Shaping an antibody Fv against an RNA recognition motif of hnRNP H2

A protein surface built largely from loops, with aromatic side chains lying among acidic and basic ones, poses an awkward chemical problem: a binder must cover the nonpolar groups while compensating the polar ones for the water they lose. The site considered here, on an RNA recognition motif (RRM) of human heterogeneous nuclear ribonucleoprotein H2, was such a surface, and the binder was an antibody Fv. Every complex was modeled, and every binding outcome was a prediction drawn from those models rather than a measurement.

The target sequence was: FVVKVRGLPWSCSADEVMRFFSDCKIQNGTSGIRFIYTREGRPSGEAFVELESEEEVKLALKKDRETMGHRYVEVFKSNS

The starting Fv was: VH: EVQLVESGGGLVQPGRSLRLSCTASGFTLSDAVMDWVRQAPGKGLEWVAEIDDKDGGLHTEYAESVKGRFTISRDDSKSIVYLQMNSLRTEDTALYYCTRIQFKPNPLGTDVFMGVWGKGTTVTVSS VL: DIQMTQSPSSVSASVGDRVTITCRASQSVSSNVNWYQQKPGKAPKLLIYKASNLQSGVPSRFSGSGSGTDFTLTISSLQPEDFASYFCQQVYADPYTFGGGTKVEME

Here is the predicted structure of the unmutated complex.
């Protein structure tokens, strides 16, 4: 059960993602968060977040377009 | 071998314009996030503007003190970053640095820092 | 914007002294603070990134610590080449703001 997150700050940490989804149960804590990087090593601003159930996915999708710091964050359902 | 060289500084009157250039070598500019940082005489460092790399959509950001007056741009084919400075004020007097943002992935996120700096170009705004 | 308050603004010290410079953020920045050294007439040079990581080629007498709002740069035994200005910078949120600087000068 995976969501894709987009628009993350470049310095975003796994702990910050955990706090953003504090109402959701992330599978294996910070290990359930996988940041996506460009070929050159820059954070793309995207991550995959593995959730414990489909109910947690529904909760996570409600966070779509909420802010983290100064940025709006987008949340999509994913199968990766 | 990685190098940034600023040019285009000079003495100008208030209300006039200047364009600064930053020539990059030793890396692919289109992959880089580039910033301008200025330092007034005897003062500290002030961030001025940023332009994202191509994959970041070339988004720009500006310090509030320069928003609407300054424009950052880039020509990746020439490996040059520009800062167009319009409606210059005496408080814009400074040494202007071009810098590259660097990223270092680690298990808990990404380290972000200004790892490459030019030697700067001086802008003096005086009547 | 996140304000970075740096203190002291200047320090008079002798070779061999331990020098401590502090930086306080107006809100939590986690560990997203960098430290730069600037010698007169030169561009800034990265010393420390992510609060405590020493940049390659930087002497081990430099160290950084802190998290949240309070950060410290320490020079354990000041050397002649360390007389310079030092700046903290937060990279937690745009705009990436700098502290006002600390000038370390010979007593």
């Amino acid at each position: 059960f995976v969501v894709k997150v987009r628009g993350l700050p470049w310095s975003c940490s796994a702990d910050e993602v955990m706090r953003f989804f504090s109402d959701c149960k992330i599978q294996n804590g910070t290990s359930g968060i996988r940041f996506i990087y460009t070929r050159e090593g820059r954070p793309s601003g995207e991550a995959f977040v593995e959730l414990e159930s489909e109910e947690e996915v529904k909760l996570a999708l409600k966070k779509d377009r909420e802010t983290m710091g100064h940025r709006y964050v987008e949340v999509f359902k994913s199968n990766s | 071998e990685v190098q940034l060289v600023e040019s285009g500084g000079g003495l100008v009157q208030p209300g006039r314009s200047l364009r600064l250039s930053c020539t990059a070598s030793g890396f692919t500019l289109s992959d880089a996030v580039m910033d301008w940082v200025r330092q007034a005489p005897g003062k500290g460092l002030e961030w001025v503007a940023e332009i994202d790399d191509k994959d970041g959509g070339l988004h720009t950001e500006y310090a509030e003190s320069v928003k609407g007056r300054f424009t950052i741009s880039r020509d990746d084919s020439k490996s040059i970053v520009y800062l167009q400075m319009n409606s210059l004020r005496t408080e814009d007097t400074a040494l202007y640095y071009c810098t590259r943002i660097q990223f270092k992935p680690n298990p808990l996120g990404t380290d972000v820092f200004m790892g490459v700096w030019g030697k700067g170009t001086t802008v003096t705004v005086s009547s | 914007d996140i304000q970075m308050t740096q203190s002291p603004s200047s320090v008079s010290a002798s070779v061999g002294d331990r020098v401590t410079i502090t930086c306080r953020a107006s809100q939590s920045v986690s560990s997203n603070v960098n430290w730069y050294q600037q010698k007169p007439g030169k561009a800034p040079k990265l010393l420390i990134y992510k609060a405590s990581n020493l940049q390659s080629g930087v002497p081990s007498r430099f160290s950084g610590s802190g998290s949240g709002t309070d950060f410290t740069l320490t020079i354990s035994s000041l050397q002649p080449e360390d007389f310079a200005s030092y700046f903290c910078q937060q990279v937690y949120a745009d705009p990436y703001t700098f502290g006002g600087g600390t000038k370390v000068e010979m007593e």

Residues were numbered sequentially along each chain, not by an antibody convention. Binder residues carry the label heavy or light, and unlabeled residues belong to the target. Each candidate was made from, and compared with, the best design so far, called the working design. The starting Fv could not be placed reliably on the target, so what its residues originally touched was unknown.

The first candidate combined heavy D55A in CDR-H2 with light N32T in CDR-L1. Predicted binding was essentially unchanged, and neither mutation was kept. Heavy A55 rested against T38 and light T32 against S11, contacts that brought no evident advantage.

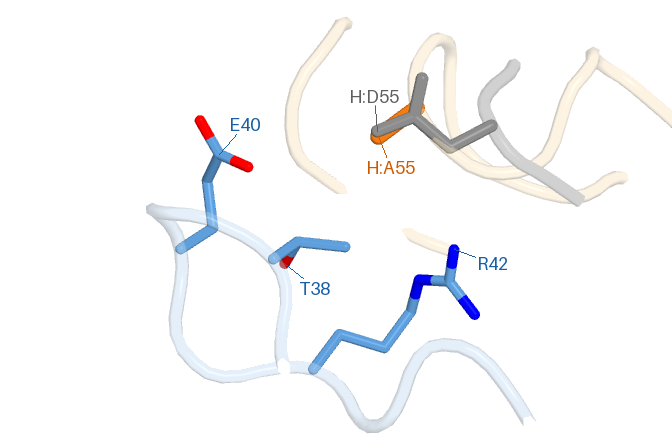
Heavy D55A near T38, E40 and R42, with the old side chain in gray, the new one in orange and target residues in blue. Dashes in these pictures mark polar contacts in a single prediction; the text goes by what most predictions agree on, which may be fewer bonds.

Light N32T was then tried alone, exchanging an amide for a branched alcohol. The predicted effect was again neutral, and this time the Fv had no dependable placement.

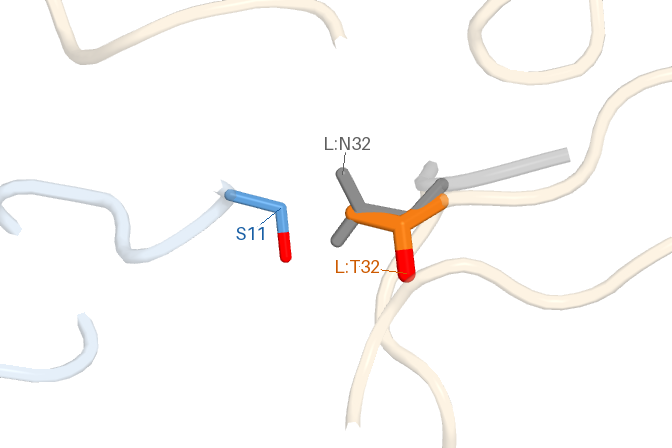
Light N32T beside target S11.

Heavy T110A removed a hydroxyl and a methyl group from CDR-H3. This candidate was a poorer predicted binder, and its complex was too uncertain to show why.

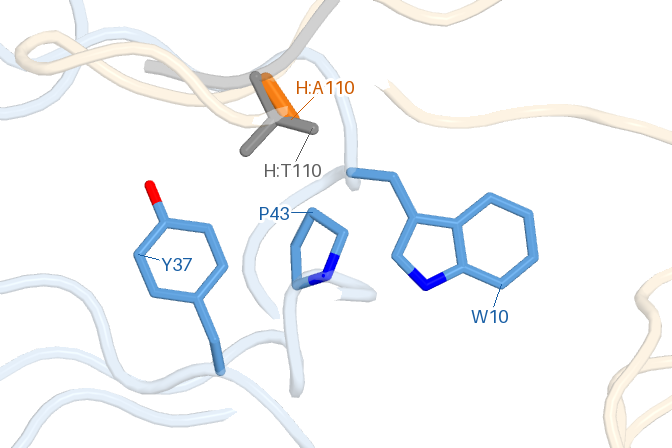
Heavy T110A with target W10, Y37 and P43.

Light Y96I replaced an aromatic ring in CDR-L3 with a branched aliphatic side chain. Predicted binding was reduced. The ring may have mattered, although no trustworthy contacts were available to support that inference.

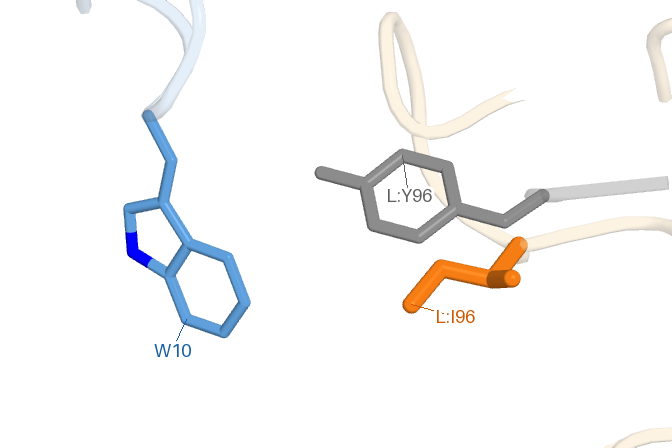
Light Y96I beside target W10.

Heavy G56D added a carboxylate to CDR-H2, while light D94A removed one from CDR-L3. Together they left predicted binding about where it had been, and they were not retained. Heavy D56 lay against R42 and formed a salt bridge with it, whereas light A94 found no consistent partner. A gain at one position may have offset a loss at the other.

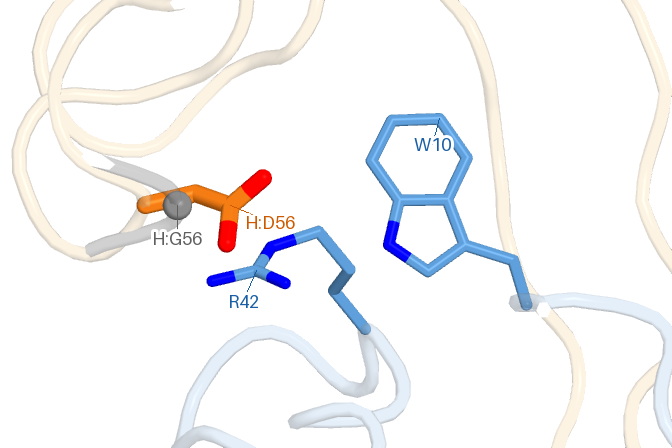
Heavy G56D with target W10 and R42.

Heavy V33L in CDR-H1 and heavy T110W in CDR-H3 each enlarged a side chain. The pair was expected to hurt binding, but without a settled orientation on the target neither could be singled out.

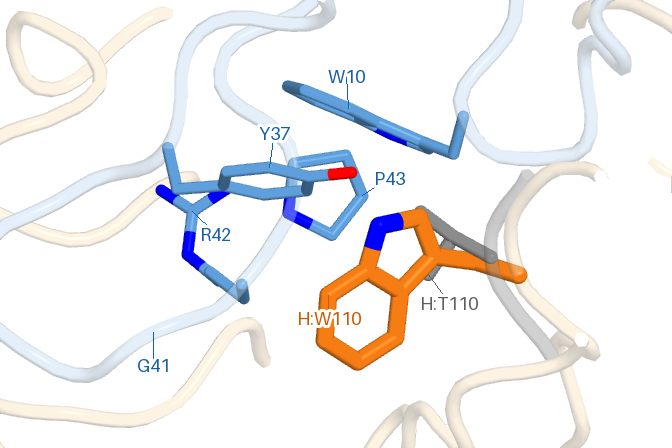
Heavy T110W among target W10, Y37, R42 and P43.

Heavy N106E and heavy G109L gave CDR-H3 a negative charge and a bulky residue in place of a flexible glycine. The predicted effect was negative, and the model offered no reliable structural explanation.

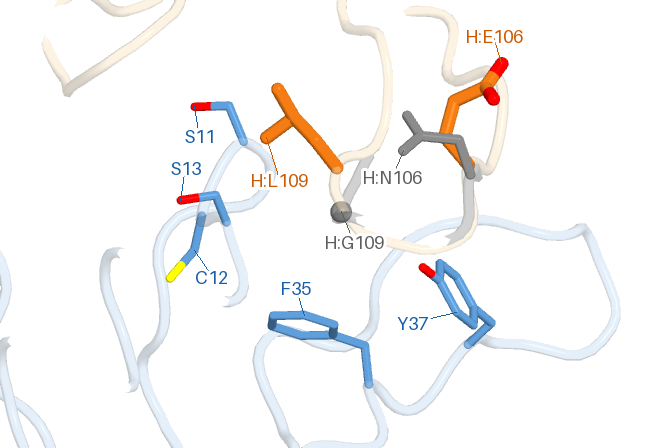
Heavy N106E and G109L near target S11, S13, F35 and Y37.

Heavy V112Y introduced a ring into CDR-H3 as light Y92L took one out of CDR-L3. The result was expected to be a weaker binder, with its contacts unresolved.

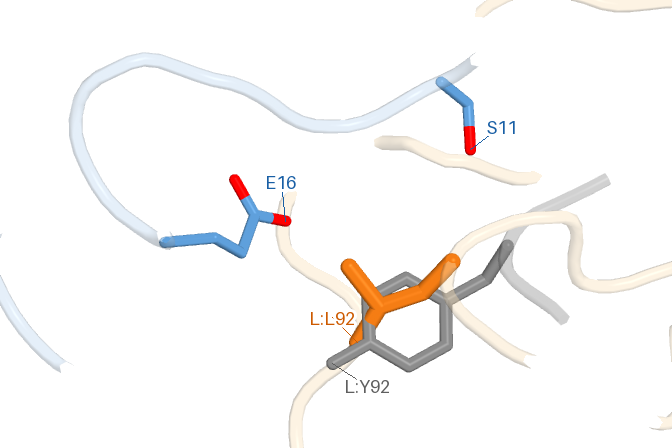
Light Y92L with target S11 and E16.

Heavy D53E lengthened an acidic side chain in CDR-H2, and light Y92H substituted a smaller, polar ring. Predicted binding hardly moved and the placement stayed uncertain, so the starting Fv remained the working design.

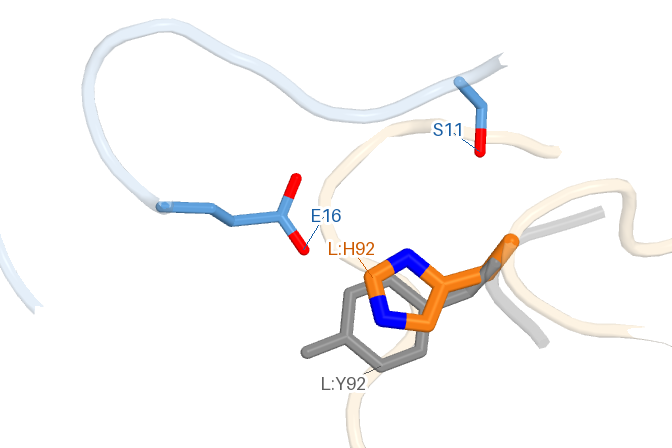
Light Y92H with target S11 and E16.

Within CDR-L3, light A93H added an imidazole and light Y96F removed a hydroxyl while preserving the ring. Predicted binding was improved, and this candidate became the working design. The Fv now took up a defined position, with light H93 against H70 and R71 and light F96 against W10. Packing between rings plausibly helped to seat the loop, though the two contributions could not be separated.

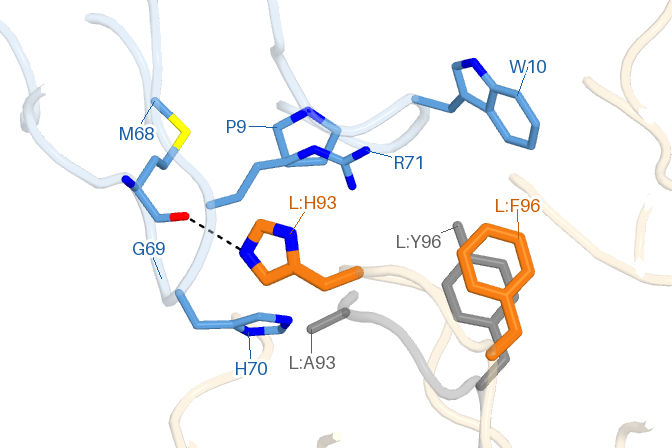
Light A93H and Y96F near target P9, W10, H70 and R71.

Heavy D53N and light Q27N came next. Heavy D53 had lain against R42 in a salt bridge, and light Q27, in CDR-L1, had hydrogen-bonded to H70. The predicted effect was positive, and both mutations were carried forward. Heavy N53 hydrogen-bonded to E40, while R42 gained a salt bridge with heavy D52 and contact with heavy V33. Light N27 rested on H70, although light I2 lost contact with H70 and light H93 with R71. A neutral amide may have suited the neighborhood of acidic E40 while another aspartate satisfied R42, but the light mutation could also have contributed.

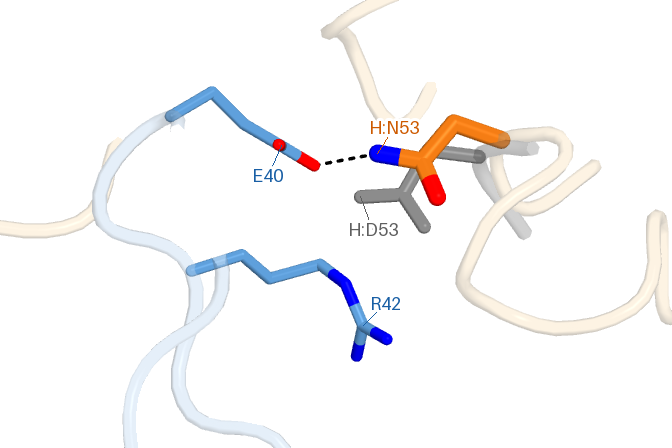
Heavy D53N with target E40 and R42.

Heavy D52F put a phenyl ring in place of the CDR-H2 carboxylate that now paired with R42. The candidate was a poorer predicted binder. Heavy F52 touched W10 and R42, and heavy D55 gained a salt bridge with R39, but heavy V33 parted from R42 and heavy E50 from W10. The new contacts apparently did not repay the lost charge pair and the disturbed packing.

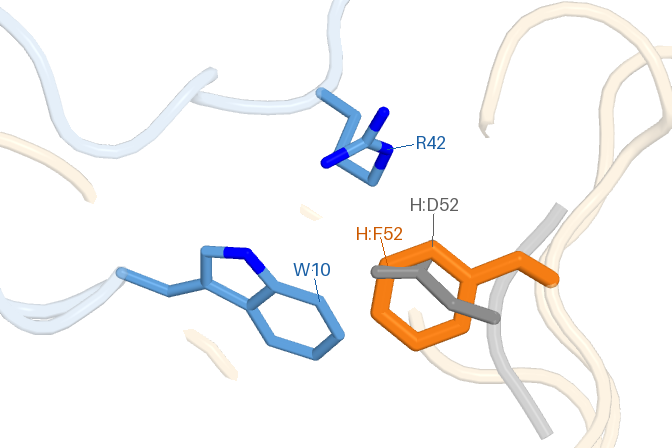
Heavy D52F with target W10 and R42.

Light Y92F removed the hydroxyl from a tyrosine that had leaned on P9 and E16 and hydrogen-bonded to the latter. This gave a better predicted binder, which became the working design. Light F92 gave up the hydrogen bond but kept both neighbors and also reached M68. Elsewhere, heavy V33 lost contact with R42 and heavy P105 with Y37. A wholly nonpolar ring probably fitted the proline and methionine surface well enough to outweigh the bond.

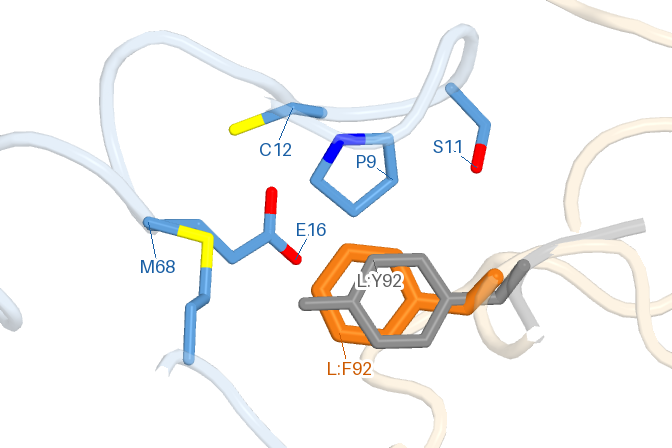
Light Y92F near target P9, E16 and M68.

Heavy V33R and light S30R introduced two arginines. Heavy V33 had been in contact with W10, and light S30, in CDR-L1, had sat against E16 and hydrogen-bonded to it. Predicted binding was sharply reduced, and the Fv could no longer be positioned with confidence. One or both long side chains may have been too large for these close contacts, despite the opposite charge offered by E16.

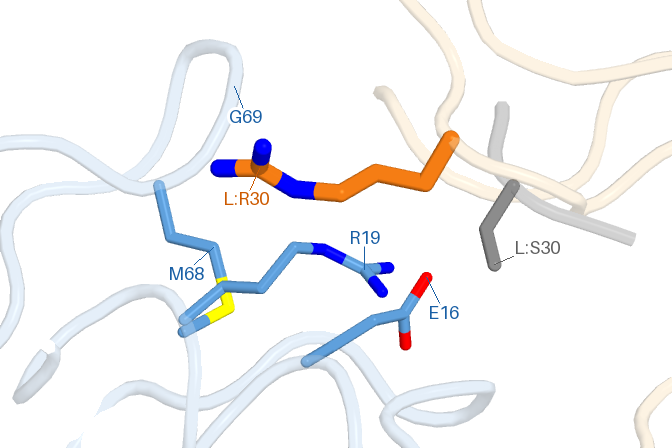
Light S30R with target E16, R19, M68 and G69.

Light F92Y restored the hydroxyl on the ring touching P9, E16 and M68, while light D94P replaced the salt-bridge partner of R71. The candidate was expected to be a much weaker binder. Light Y92 regained its bond to E16 but lost M68, and light P94 merely rested against R71. Light H93 exchanged G69 for P9, and heavy E61 formed a salt bridge with R71. The reversion presumably explained part of the decline, and the lost charge or the rigidity of proline may have added to it.

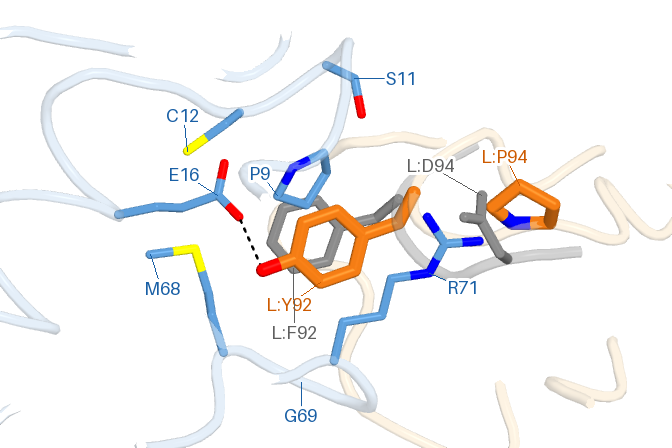
Light F92Y and D94P near target P9, E16, M68 and R71.

Light F92Y was also paired with light H93A, which removed a ring that had lain along G69 and H70. The predicted effect was strongly negative. Light Y92 bonded to E16 and touched G69 but left P9 and M68, and light A93 kept only H70. The salt bridge from light D94 to R71 disappeared, as did the packing of heavy L108 against A14 and T30. Changes in CDR-L3 thus seemed to alter the seating of both chains.

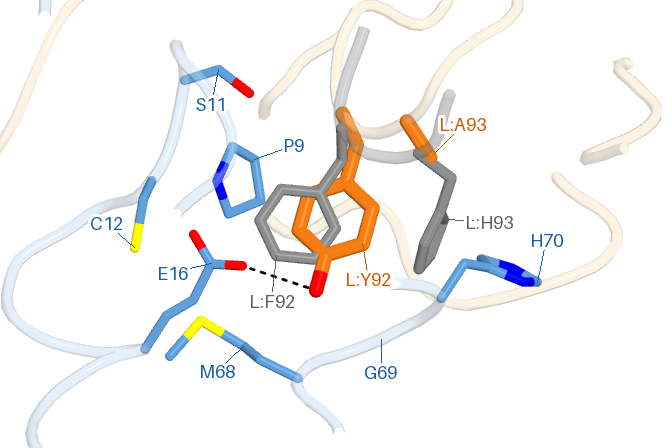
Light F92Y and H93A near target P9, E16, M68, G69 and H70.

Heavy N53Y and light N32Y replaced two asparagines, the first hydrogen-bonded to E40 and the second both bonded to and resting on S11. Predicted binding fell steeply, and no dependable arrangement of the complex remained. Tyrosine was probably too bulky for at least one of these polar contacts.

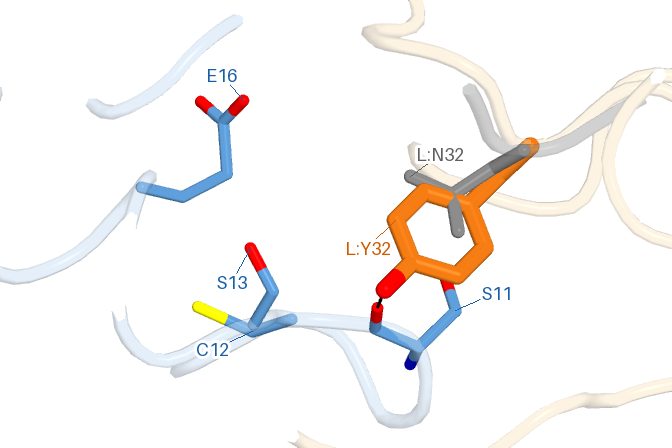
Light N32Y with target S11, C12, S13 and E16.

Heavy D52Q neutralized the partner of R42, and heavy L108G stripped the side chain from a CDR-H3 residue that had covered A14 and T30 and shared a backbone hydrogen bond with A14. This was a far poorer predicted binder. Heavy Q52 touched W10 with no salt bridge, heavy G108 kept only the backbone bond, and heavy P105 regained Y37. Losing the charge pair and losing the leucine packing were both plausible causes.

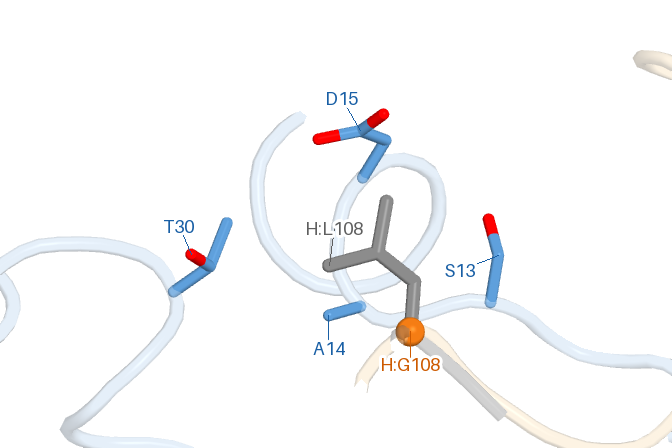
Heavy L108G with target S13, A14, D15 and T30.

The best design overall therefore carried heavy D53N and light Q27N, Y92F, A93H and Y96F. It was expected to be a far stronger binder than the starting Fv, although its interface was modeled with only moderate confidence.

Its sequence was: VH: EVQLVESGGGLVQPGRSLRLSCTASGFTLSDAVMDWVRQAPGKGLEWVAEIDNKDGGLHTEYAESVKGRFTISRDDSKSIVYLQMNSLRTEDTALYYCTRIQFKPNPLGTDVFMGVWGKGTTVTVSS VL: DIQMTQSPSSVSASVGDRVTITCRASNSVSSNVNWYQQKPGKAPKLLIYKASNLQSGVPSRFSGSGSGTDFTLTISSLQPEDFASYFCQQVFHDPFTFGGGTKVEME

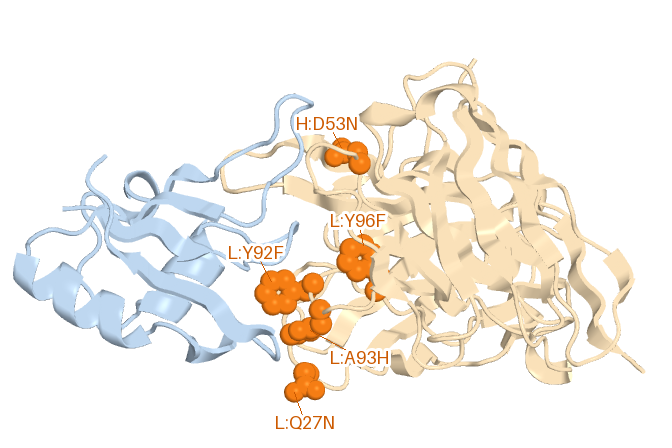
The final complex, with the target in pale blue, the binder in pale orange and the side chains that differ from the start as orange spheres.

Taken together, the predictions favored nonpolar packing around W10 and its neighbors, supported by compact polar groups and paired charges. Heavy V33, E50, F103 and V112 surrounded W10, heavy F103 and T110 met P43, and heavy L108 covered A14 and T30. The clearest single preference was for phenylalanine over tyrosine at light 92, against P9 and M68. Histidine at light 93, beside G69 and H70, was favored jointly with phenylalanine at light 96, although the latter was not among the final direct contacts.

Among polar groups, the predictions favored acids facing the target's arginines: heavy D52 at R42, heavy D31 and D55 at R39, and light D94 at R71. Heavy D31 and D55 also lay near the like charge of E40, a possible remaining cost. Small neutral side chains supplied hydrogen bonds, from heavy N53 to E40, light S30 to E16 and light N32 to S11, which was further held by light K50 and the backbone of light V91. The predictions argued against replacing heavy D52 with a ring, trimming heavy T110 to alanine or placing isoleucine at light 96. On the less certain evidence of paired mutations, they also disfavored removing light H93, light D94 or heavy L108, and putting large side chains at heavy 33 and 53 or light 30 and 32.